# Fitting a helical minibinder to a PaREP1 family protein

A binder for this site on a PaREP1 family protein from Staphylothermus has to meet two kinds of chemistry at once. The largely helical surface offers methionine, valine, leucine and isoleucine side chains, which favor burial away from water. Among them lie serines, a histidine and lysines, which need either water or polar partners.

Target sequence: MPKIIKNIDKIIHHLRLALGKMEVARNAYKKHKQTRGLDMLTIVSALHGIPINHAILAEIYISSSNKEIDKSIKLLSKLEKNLLKNNQALHARYRKDLLELMNLMQLARNTSSIEEKYEIISRTISELSEFRNALEKYNI

Starting binder, 78 residues: SREELVRSFAVKEAFYRGMEAALREVLGELEELYASTDDDDEEEKEFVRRYINPVRRLIPLTQEDERRAVREFLRALA

Modelled complex:
Amino acid sequence: MPKIIKNIDKIIHHLRLALGKMEVARNAYKKHKQTRGLDMLTIVSALHGIPINHAILAEIYISSSNKEIDKSIKLLSKLEKNLLKNNQALHARYRKDLLELMNLMQLARNTSSIEEKYEIISRTISELSEFRNALEKYNI
Amino acid sequence: SREELVRSFAVKEAFYRGMEAALREVLGELEELYASTDDDDEEEKEFVRRYINPVRRLIPLTQEDERRAVREFLRALA
């Protein structure tokens, strides 16, 4: 498998992990809101003085999702530098696509709304998959 | 009354079983998160572990609470 395609697949992998963690965060936050904080986890934690609830769990998963997005950003930056070094013409050809992908990842990283963040990550995966398909014909 | 005691205990038992089930579900989710964290990202592993340990401690505490409730119920029937 070409090195650049392997690197793109690695970026997609981290974004899929980020997406899955946002789904868990959404479900945890939904449980917290639906029960108004009177769910079994919150009650048993309060009885034993251990501070955990579904809102905290949601924040844990959001933090973990952000870590995966950060890895994706780092890998995309490295991919762009390698492309510029090894194939300046191809870099110039796809410079706008790479910039858009980076902007989407930065937007996802900085979005606080769970639903908006989920949608931006999903869109990033879709566009990265299209970029992957376009690059397959260059066999690099 | 005995009927009131049985009904009250049945509610209490369902409550403790619900608590343990909720804790086990959460623990499973956190353990999956821990397993999905890169082995070389020790900061993130410690962050997740910090929440795993309290949830793990709550399970035997909940089981002990249930055992206490059983003992209290049996005494009330005597």

All structures and outcomes here are computed predictions, untested by experiment.

The binder starts with its first helix against target Met40, Leu41, Val44, Leu57 and Tyr61. Its second helix runs past target His48, Ile50, Ile52 and Ile60, and the connecting loop brings aspartates to target Lys71. Each round mutates the baseline, the best binder so far. Mutated residues are always the binder's.

## Round 1: Leu58 to Tyr, Leu61 to Ser

This pair is predicted to be damaging. In the second helix, Leu58 rests on target Ser45, His48 and Ile50, with Leu61 also against His48. The mutant cannot be placed reliably, so its contacts are unknown. Tyrosine may crowd the site, or serine may cover too little of it. The baseline stands.

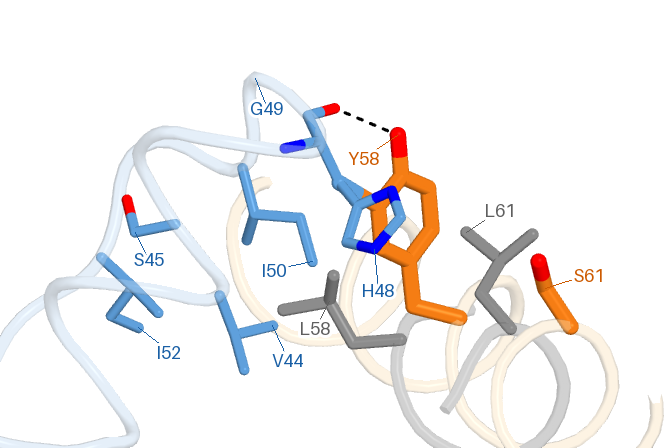
Leu58 to Tyr and Leu61 to Ser near target Ser45, His48 and Ile50, with old side chains gray, new ones orange and target residues blue. These views use one predicted model apiece and draw its polar contacts as dashes; a bond that most other predictions lack is treated as absent in the text.

## Round 2: Glu29 to Met, Phe47 to Arg

The prediction here is strongly advantageous. In the first helix, Met29 keeps the backbone hydrogen bond to target Tyr61 and adds packing against that ring and target Leu57, nonpolar neighbors that plausibly suit methionine better than glutamate. In the second helix, Arg47 replaces phenylalanine's packing with hydrogen bonds to target Ser63 and the backbone of Ile60. Either mutation could account for the gain, and both enter the baseline.

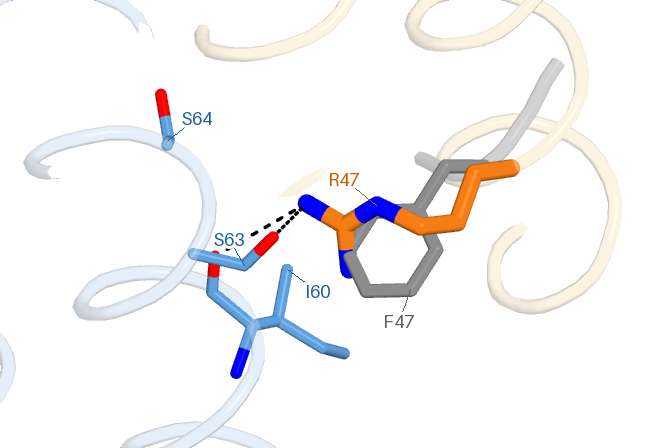
Phe47 to Arg beside target Ile60, Ser63 and Ser64.

## Round 3: Leu33 to Phe, Leu61 to Val

These mutations are predicted to be severely damaging. Leu33, in the first helix, lies against target Tyr61, and binder Leu61 against target His48. One side chain grows and the other shortens, but with no trustworthy placement of the mutant, the cause remains uncertain. Both leucines stay.

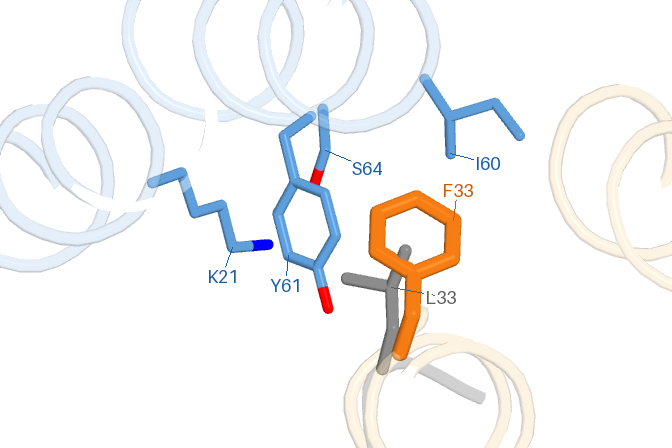
Leu33 to Phe among target Lys21, Ile60, Tyr61 and Ser64.

## Round 4: Val26 to Ala, Arg47 to Asn

The pair is predicted to be tolerated, with essentially no change. Ala26, in the first helix, still touches target Leu41 but no longer reaches Leu57. Asn47 loses arginine's hydrogen bonds and only grazes target Ser63. New packing of binder Ala22 on target Met40 and Leu41 may compensate. Neither mutation is adopted.

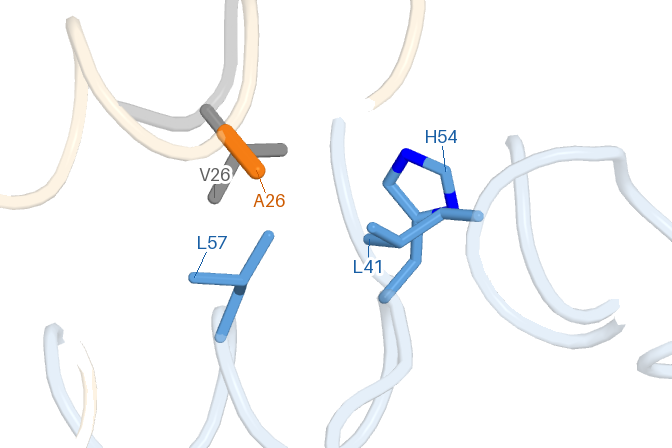
Val26 to Ala near target Leu41, His54 and Leu57.

## Round 5: Pro54 to Lys, Glu72 to Ala

Together these are predicted to be advantageous. Lys54 packs on target Ile50, as proline did, and position 72 has no lasting target contact in either form. The contacts therefore do not explain the gain. Proline lacks the backbone NH that a helix needs, so replacing it may steady the second helix. Both mutations are carried forward.

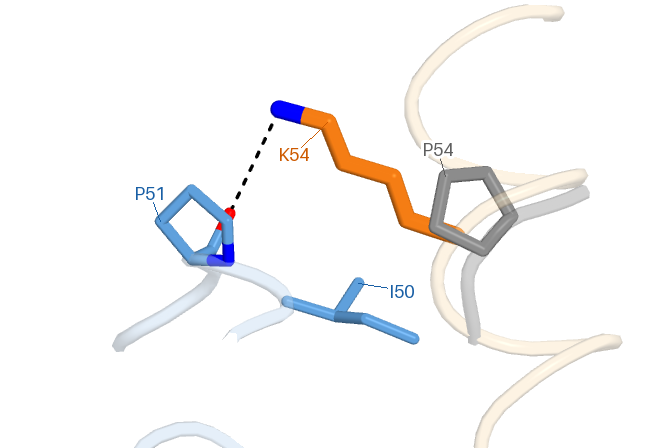
Pro54 to Lys beside target Ile50 and Pro51.

## Round 6: Met19 to Ala

This single mutation is predicted to be advantageous. Met19 reaches from the first helix to target Met40, Ile43, Val44 and Leu47, whereas alanine touches only Met40 and Val44. Binder Thr62 now meets target Val44, although Leu23 and Val26 give up some packing. The smaller side chain may let the helices settle more comfortably, even as it makes fewer contacts. Ala19 joins the baseline.

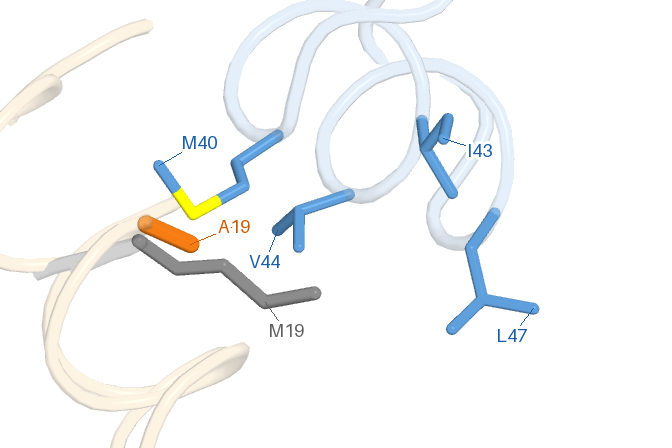
Met19 to Ala facing target Met40, Ile43, Val44 and Leu47.

## Round 7: Arg47 to Leu, Val55 to Ile

An advantageous result is predicted for this pair. Binder Leu47 gives up the hydrogen bond to target Ser63 and hardly touches it, which suggests that the bond is dispensable. Ile55 keeps valine's contact with target Ile52 while offering more nonpolar surface. Nearby, binder Glu44 gains contacts with target Ser63 and the Ser64 backbone, and binder Asp41 switches its salt bridge from target Lys67 to Lys71. Both mutations are kept, with the credit undivided.

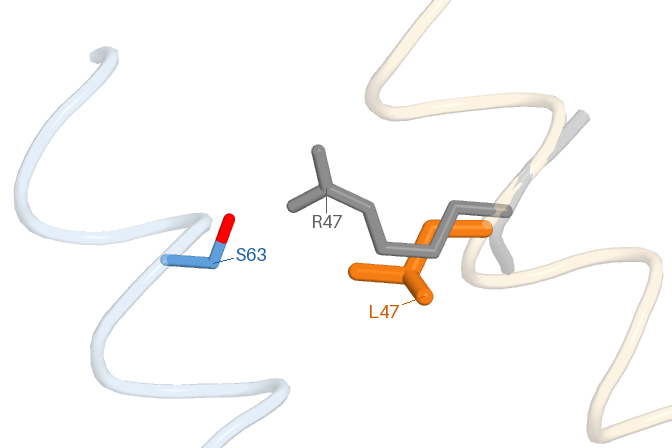
Arg47 to Leu next to target Ser63.

## Round 8: Leu33 to Ala

On its own, this mutation is predicted to be damaging. Alanine still touches target Tyr61, but binder Val26 loses target Leu57 and binder Leu30 loses target Ile60. Leucine's bulk may help seat this stretch of the first helix. It remains in the baseline.

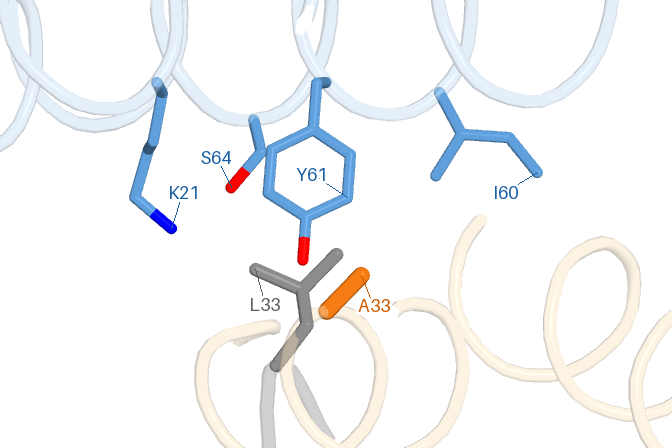
Leu33 to Ala near target Lys21, Ile60, Tyr61 and Ser64.

## Round 9: Ile55 to Leu, Thr62 to Phe

The combination is predicted to be damaging. Both second-helix positions keep their partners, target Ile52 and Val44 respectively. In the first helix, however, Phe15, Ala19 and Leu23 lose contact with target Ile43, Val44 and Leu41. The large ring may displace that helix, though Leu55 could also contribute. The baseline is unchanged.

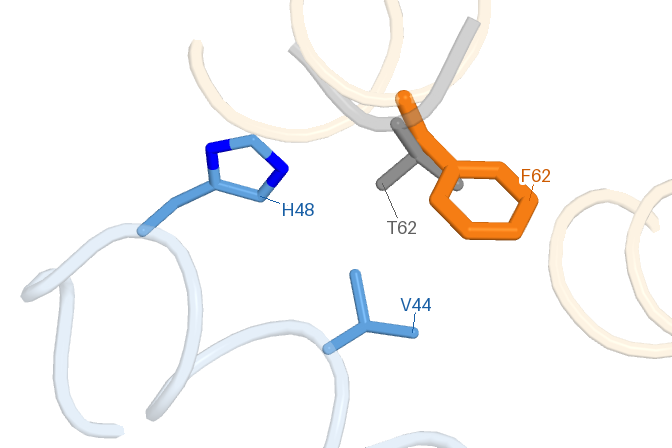
Thr62 to Phe beside target Val44 and His48.

## Round 10: Tyr51 to His

Histidine is predicted to be tolerated, a neutral exchange. Tyr51 spans target Ile52, Ile56 and Ile60 from the second helix, and the smaller ring keeps Ile52 and Ile60. Reaching Ile56 thus seems unnecessary. With nothing gained, tyrosine stays.

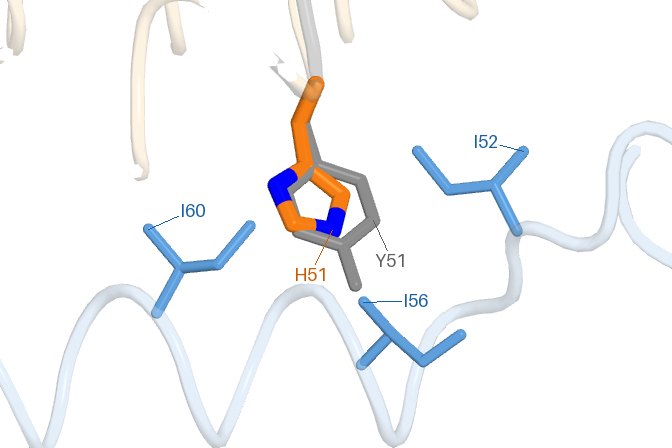
Tyr51 to His against target Ile52, Ile56 and Ile60.

## Round 11: Asp38 to Phe, Leu61 to Ile

A damaging effect is predicted. In the loop, Phe38 trades a salt bridge with target Lys71 for packing on target His14, Lys67, Glu68 and Lys71, while Ile61 maintains the contact with target His48. A nonpolar ring is probably a poor substitute for a carboxylate among these charged residues, but its effect is not isolated. Both mutations are discarded.

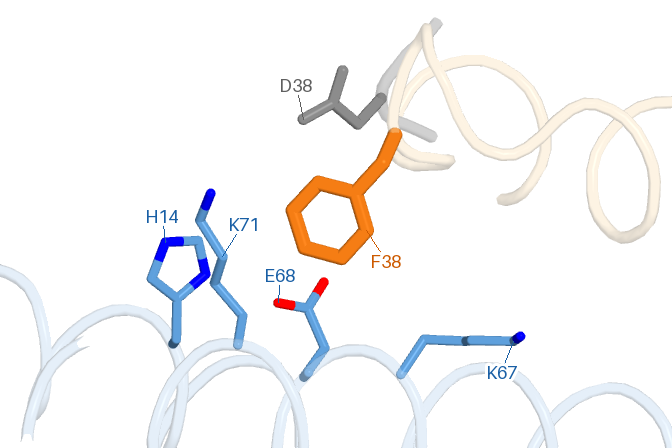
Asp38 to Phe among target His14, Lys67, Glu68 and Lys71.

## Round 12: Ala19 to Val, Leu33 to Val

The two valines are predicted to be damaging. Val19 keeps target Met40 and Val44, and Val33 touches target Ile60 as well as Tyr61. Binder Phe15 shifts from target Ile43 to Val44. Valine's branched side chain favors helices less than alanine or leucine does, which may outweigh the added packing. Neither is retained.

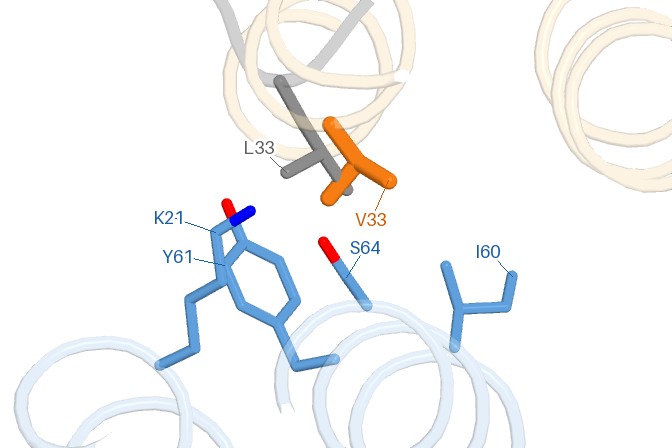
Leu33 to Val near target Lys21, Ile60, Tyr61 and Ser64.

## Round 13: Met29 to Glu, Tyr51 to Gln

This pair is predicted to be damaging. Glu29 preserves the backbone hydrogen bond but loses the packing on target Leu57 and Tyr61. Gln51 touches target Ile52 and Ile60, just as the tolerated histidine did. That comparison points toward position 29, although glutamine's lack of a ring may also matter. The baseline holds.

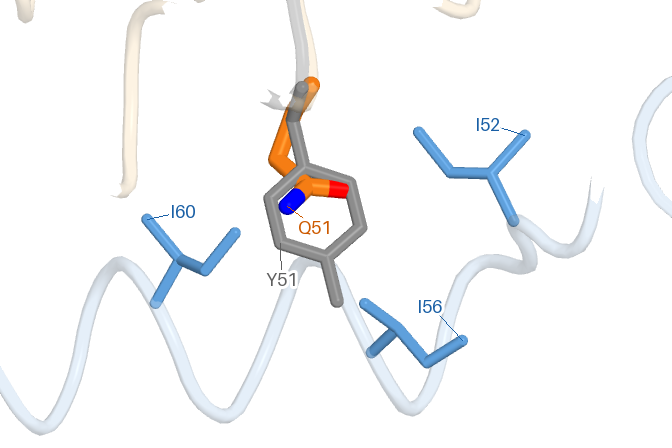
Tyr51 to Gln against target Ile52, Ile56 and Ile60.

## Round 14: Gly18 to Asp, Leu30 to Phe

The predicted effect of these first-helix mutations is damaging. Asp18 sets a charge against nonpolar target Met40, which glycine only brushes. Phe30 keeps leucine's partners, target Leu57 and Ile60, but neighboring binder Met29 stops packing on target Tyr61. Either the misplaced charge or crowding could be responsible, and both mutations are dropped.

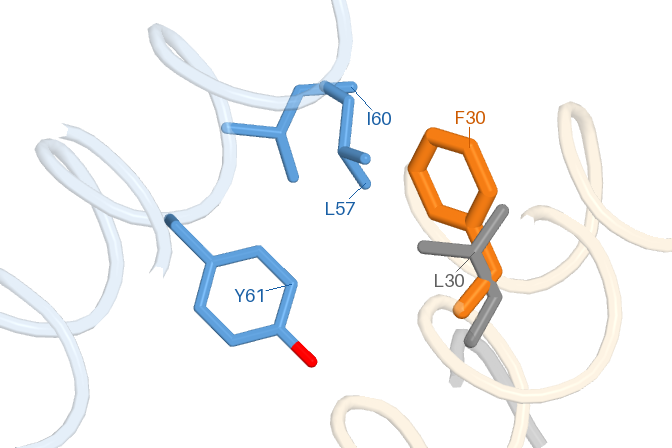
Leu30 to Phe facing target Leu57, Ile60 and Tyr61.

## Round 15: Leu30 to Pro, Thr62 to Phe

Here the prediction is severely damaging. Pro30 makes only glancing contact with target Leu57 and Tyr61, while Phe62 spreads across target Val44, Ser45 and His48. Since Phe62 also appears in the milder setback of round 9, proline is the likely source of the extra harm: it removes leucine's packing and can kink the first helix. The baseline stays.

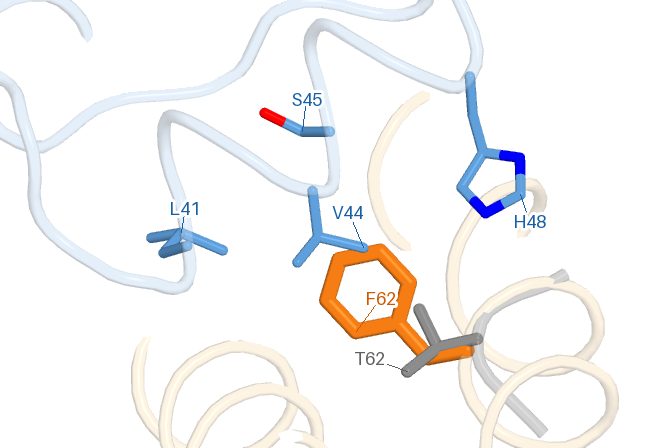
Thr62 to Phe near target Leu41, Val44, Ser45 and His48.

## Round 16: Met29 to Phe, Lys54 to Met

These substitutions are predicted to be damaging. Phe29 keeps methionine's contacts and also reaches target Val24. Met54 holds target Ile50 but loses the contact with Ile52 that lysine makes in this baseline. Binder Asp41 and Glu44 also lose their polar links to target Lys71 and Ser63, so the added nonpolar contact may come at the expense of fit elsewhere. Neither mutation goes forward.

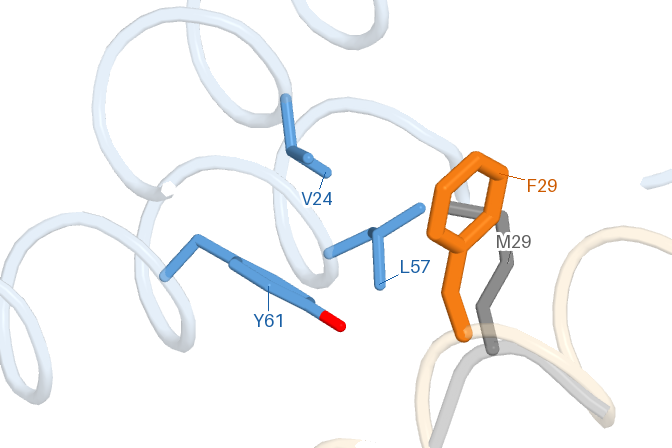
Met29 to Phe beside target Val24, Leu57 and Tyr61.

## Round 17: Ala19 to Val, Leu33 to Glu

This combination is predicted to be severely damaging. Val19 again touches target Met40 and Val44. Glu33 keeps target Tyr61 and gains a salt bridge to target Lys21 and a hydrogen bond to Ser64, while binder Met29 loses target Leu57. Round 12 differs only in having valine at position 33, so the additional damage traces to glutamate. Its new bonds may not repay the cost of drawing a charge out of water. The pair is rejected.

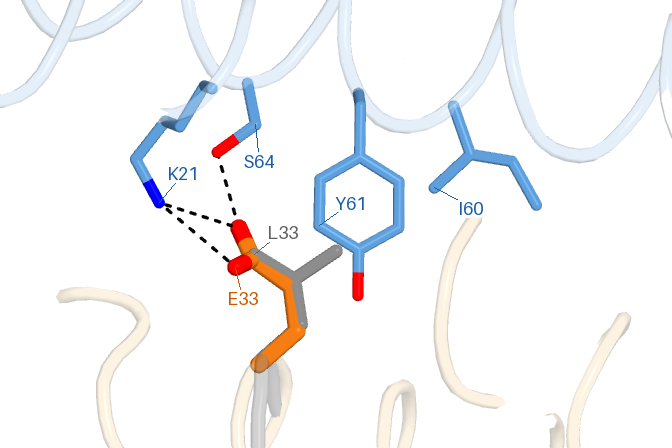
Leu33 to Glu among target Lys21, Ile60, Tyr61 and Ser64.

## Round 18: Leu58 to Phe, Thr62 to Ser

The outcome is predicted to be damaging. Phe58 retains target His48 and Ile50 but loses Ser45 and Ile52, and Ser62 no longer holds target Val44. A flat ring may fit this spot less well than leucine, and serine lacks threonine's methyl group for packing. The baseline keeps Leu58 and Thr62.

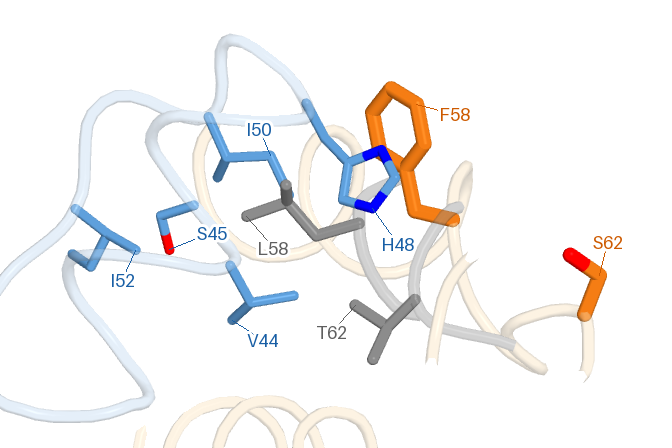
Leu58 to Phe and Thr62 to Ser near target Val44, Ser45, His48, Ile50 and Ile52.

## Round 19: Arg57 to Val, Leu58 to Ile

Both together are predicted to be tolerated, leaving the design about level. Val57 packs on target Ile50 as arginine does, suggesting that the charge is not essential. Ile58 keeps target Ser45 and Ile50 but gives up His48 and Ile52, while binder Leu23 gains target Val44. Neither mutation is adopted.

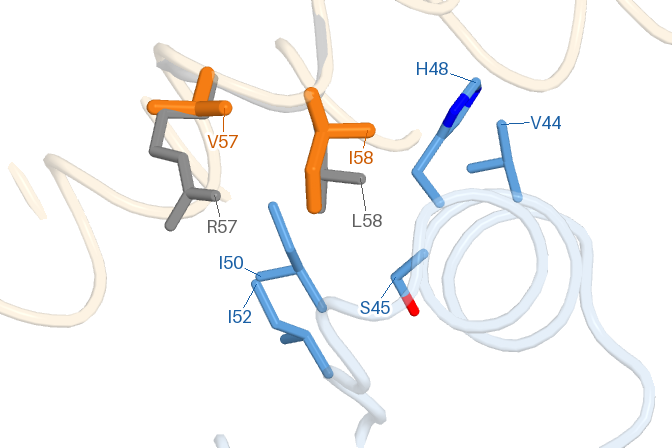
Arg57 to Val and Leu58 to Ile near target Val44, Ser45, His48, Ile50 and Ile52.

## The best design

The best design is the baseline from round 7, carrying Ala19, Met29, Leu47, Lys54, Ile55 and Ala72. It is predicted to be far better than the starting binder, and its interface is modelled with confidence.

Final sequence: SREELVRSFAVKEAFYRGAEAALREVLGMLEELYASTDDDDEEEKELVRRYINKIRRLIPLTQEDERRAVRAFLRALA

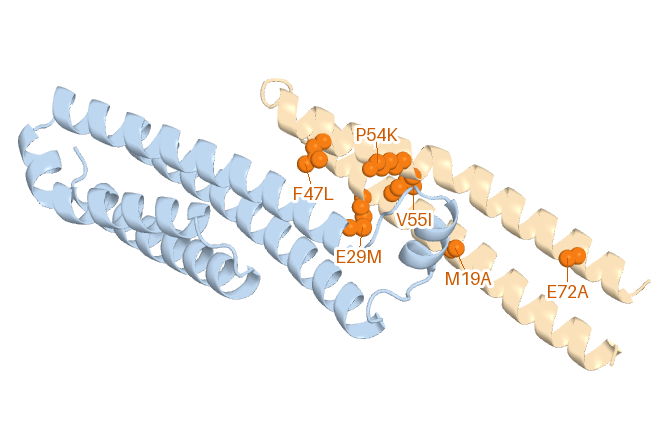
The final complex, with the target pale blue, the binder pale orange and side chains that differ from the start as orange spheres.

## What this target wants from a binder

On the first helix, the predictions favor medium-sized nonpolar side chains against target Leu57, Ile60 and Tyr61, supplied by binder Met29, Leu30 and Leu33. Opposite target Met40 and Val44, they favor a small alanine at binder position 19. The single mutations support Ala19 and Leu33 most directly, whereas most other preferences rest on pairs.

On the second helix, the favored pattern is aliphatic packing by binder Ile55, Leu58 and Leu61 around target His48, Ile50 and Ile52, with a modest Thr62 at target Val44. Binder position 51 accepts tyrosine or histidine, and position 47 seems to need no hydrogen bond. At the polar edge, the best model pairs binder Asp38 and Asp41 with target Lys71, Glu44 with target Ser63 and Ser64, and Asp65 with target His48.

The predictions argue against glutamate or alanine at binder position 33 and, less directly, against proline within the contacting helices and aromatic rings at positions 29, 30, 33, 38, 58 and 62. They favor side chains sized to their site, and an added contact is worth having only if the rest of the interface stays seated.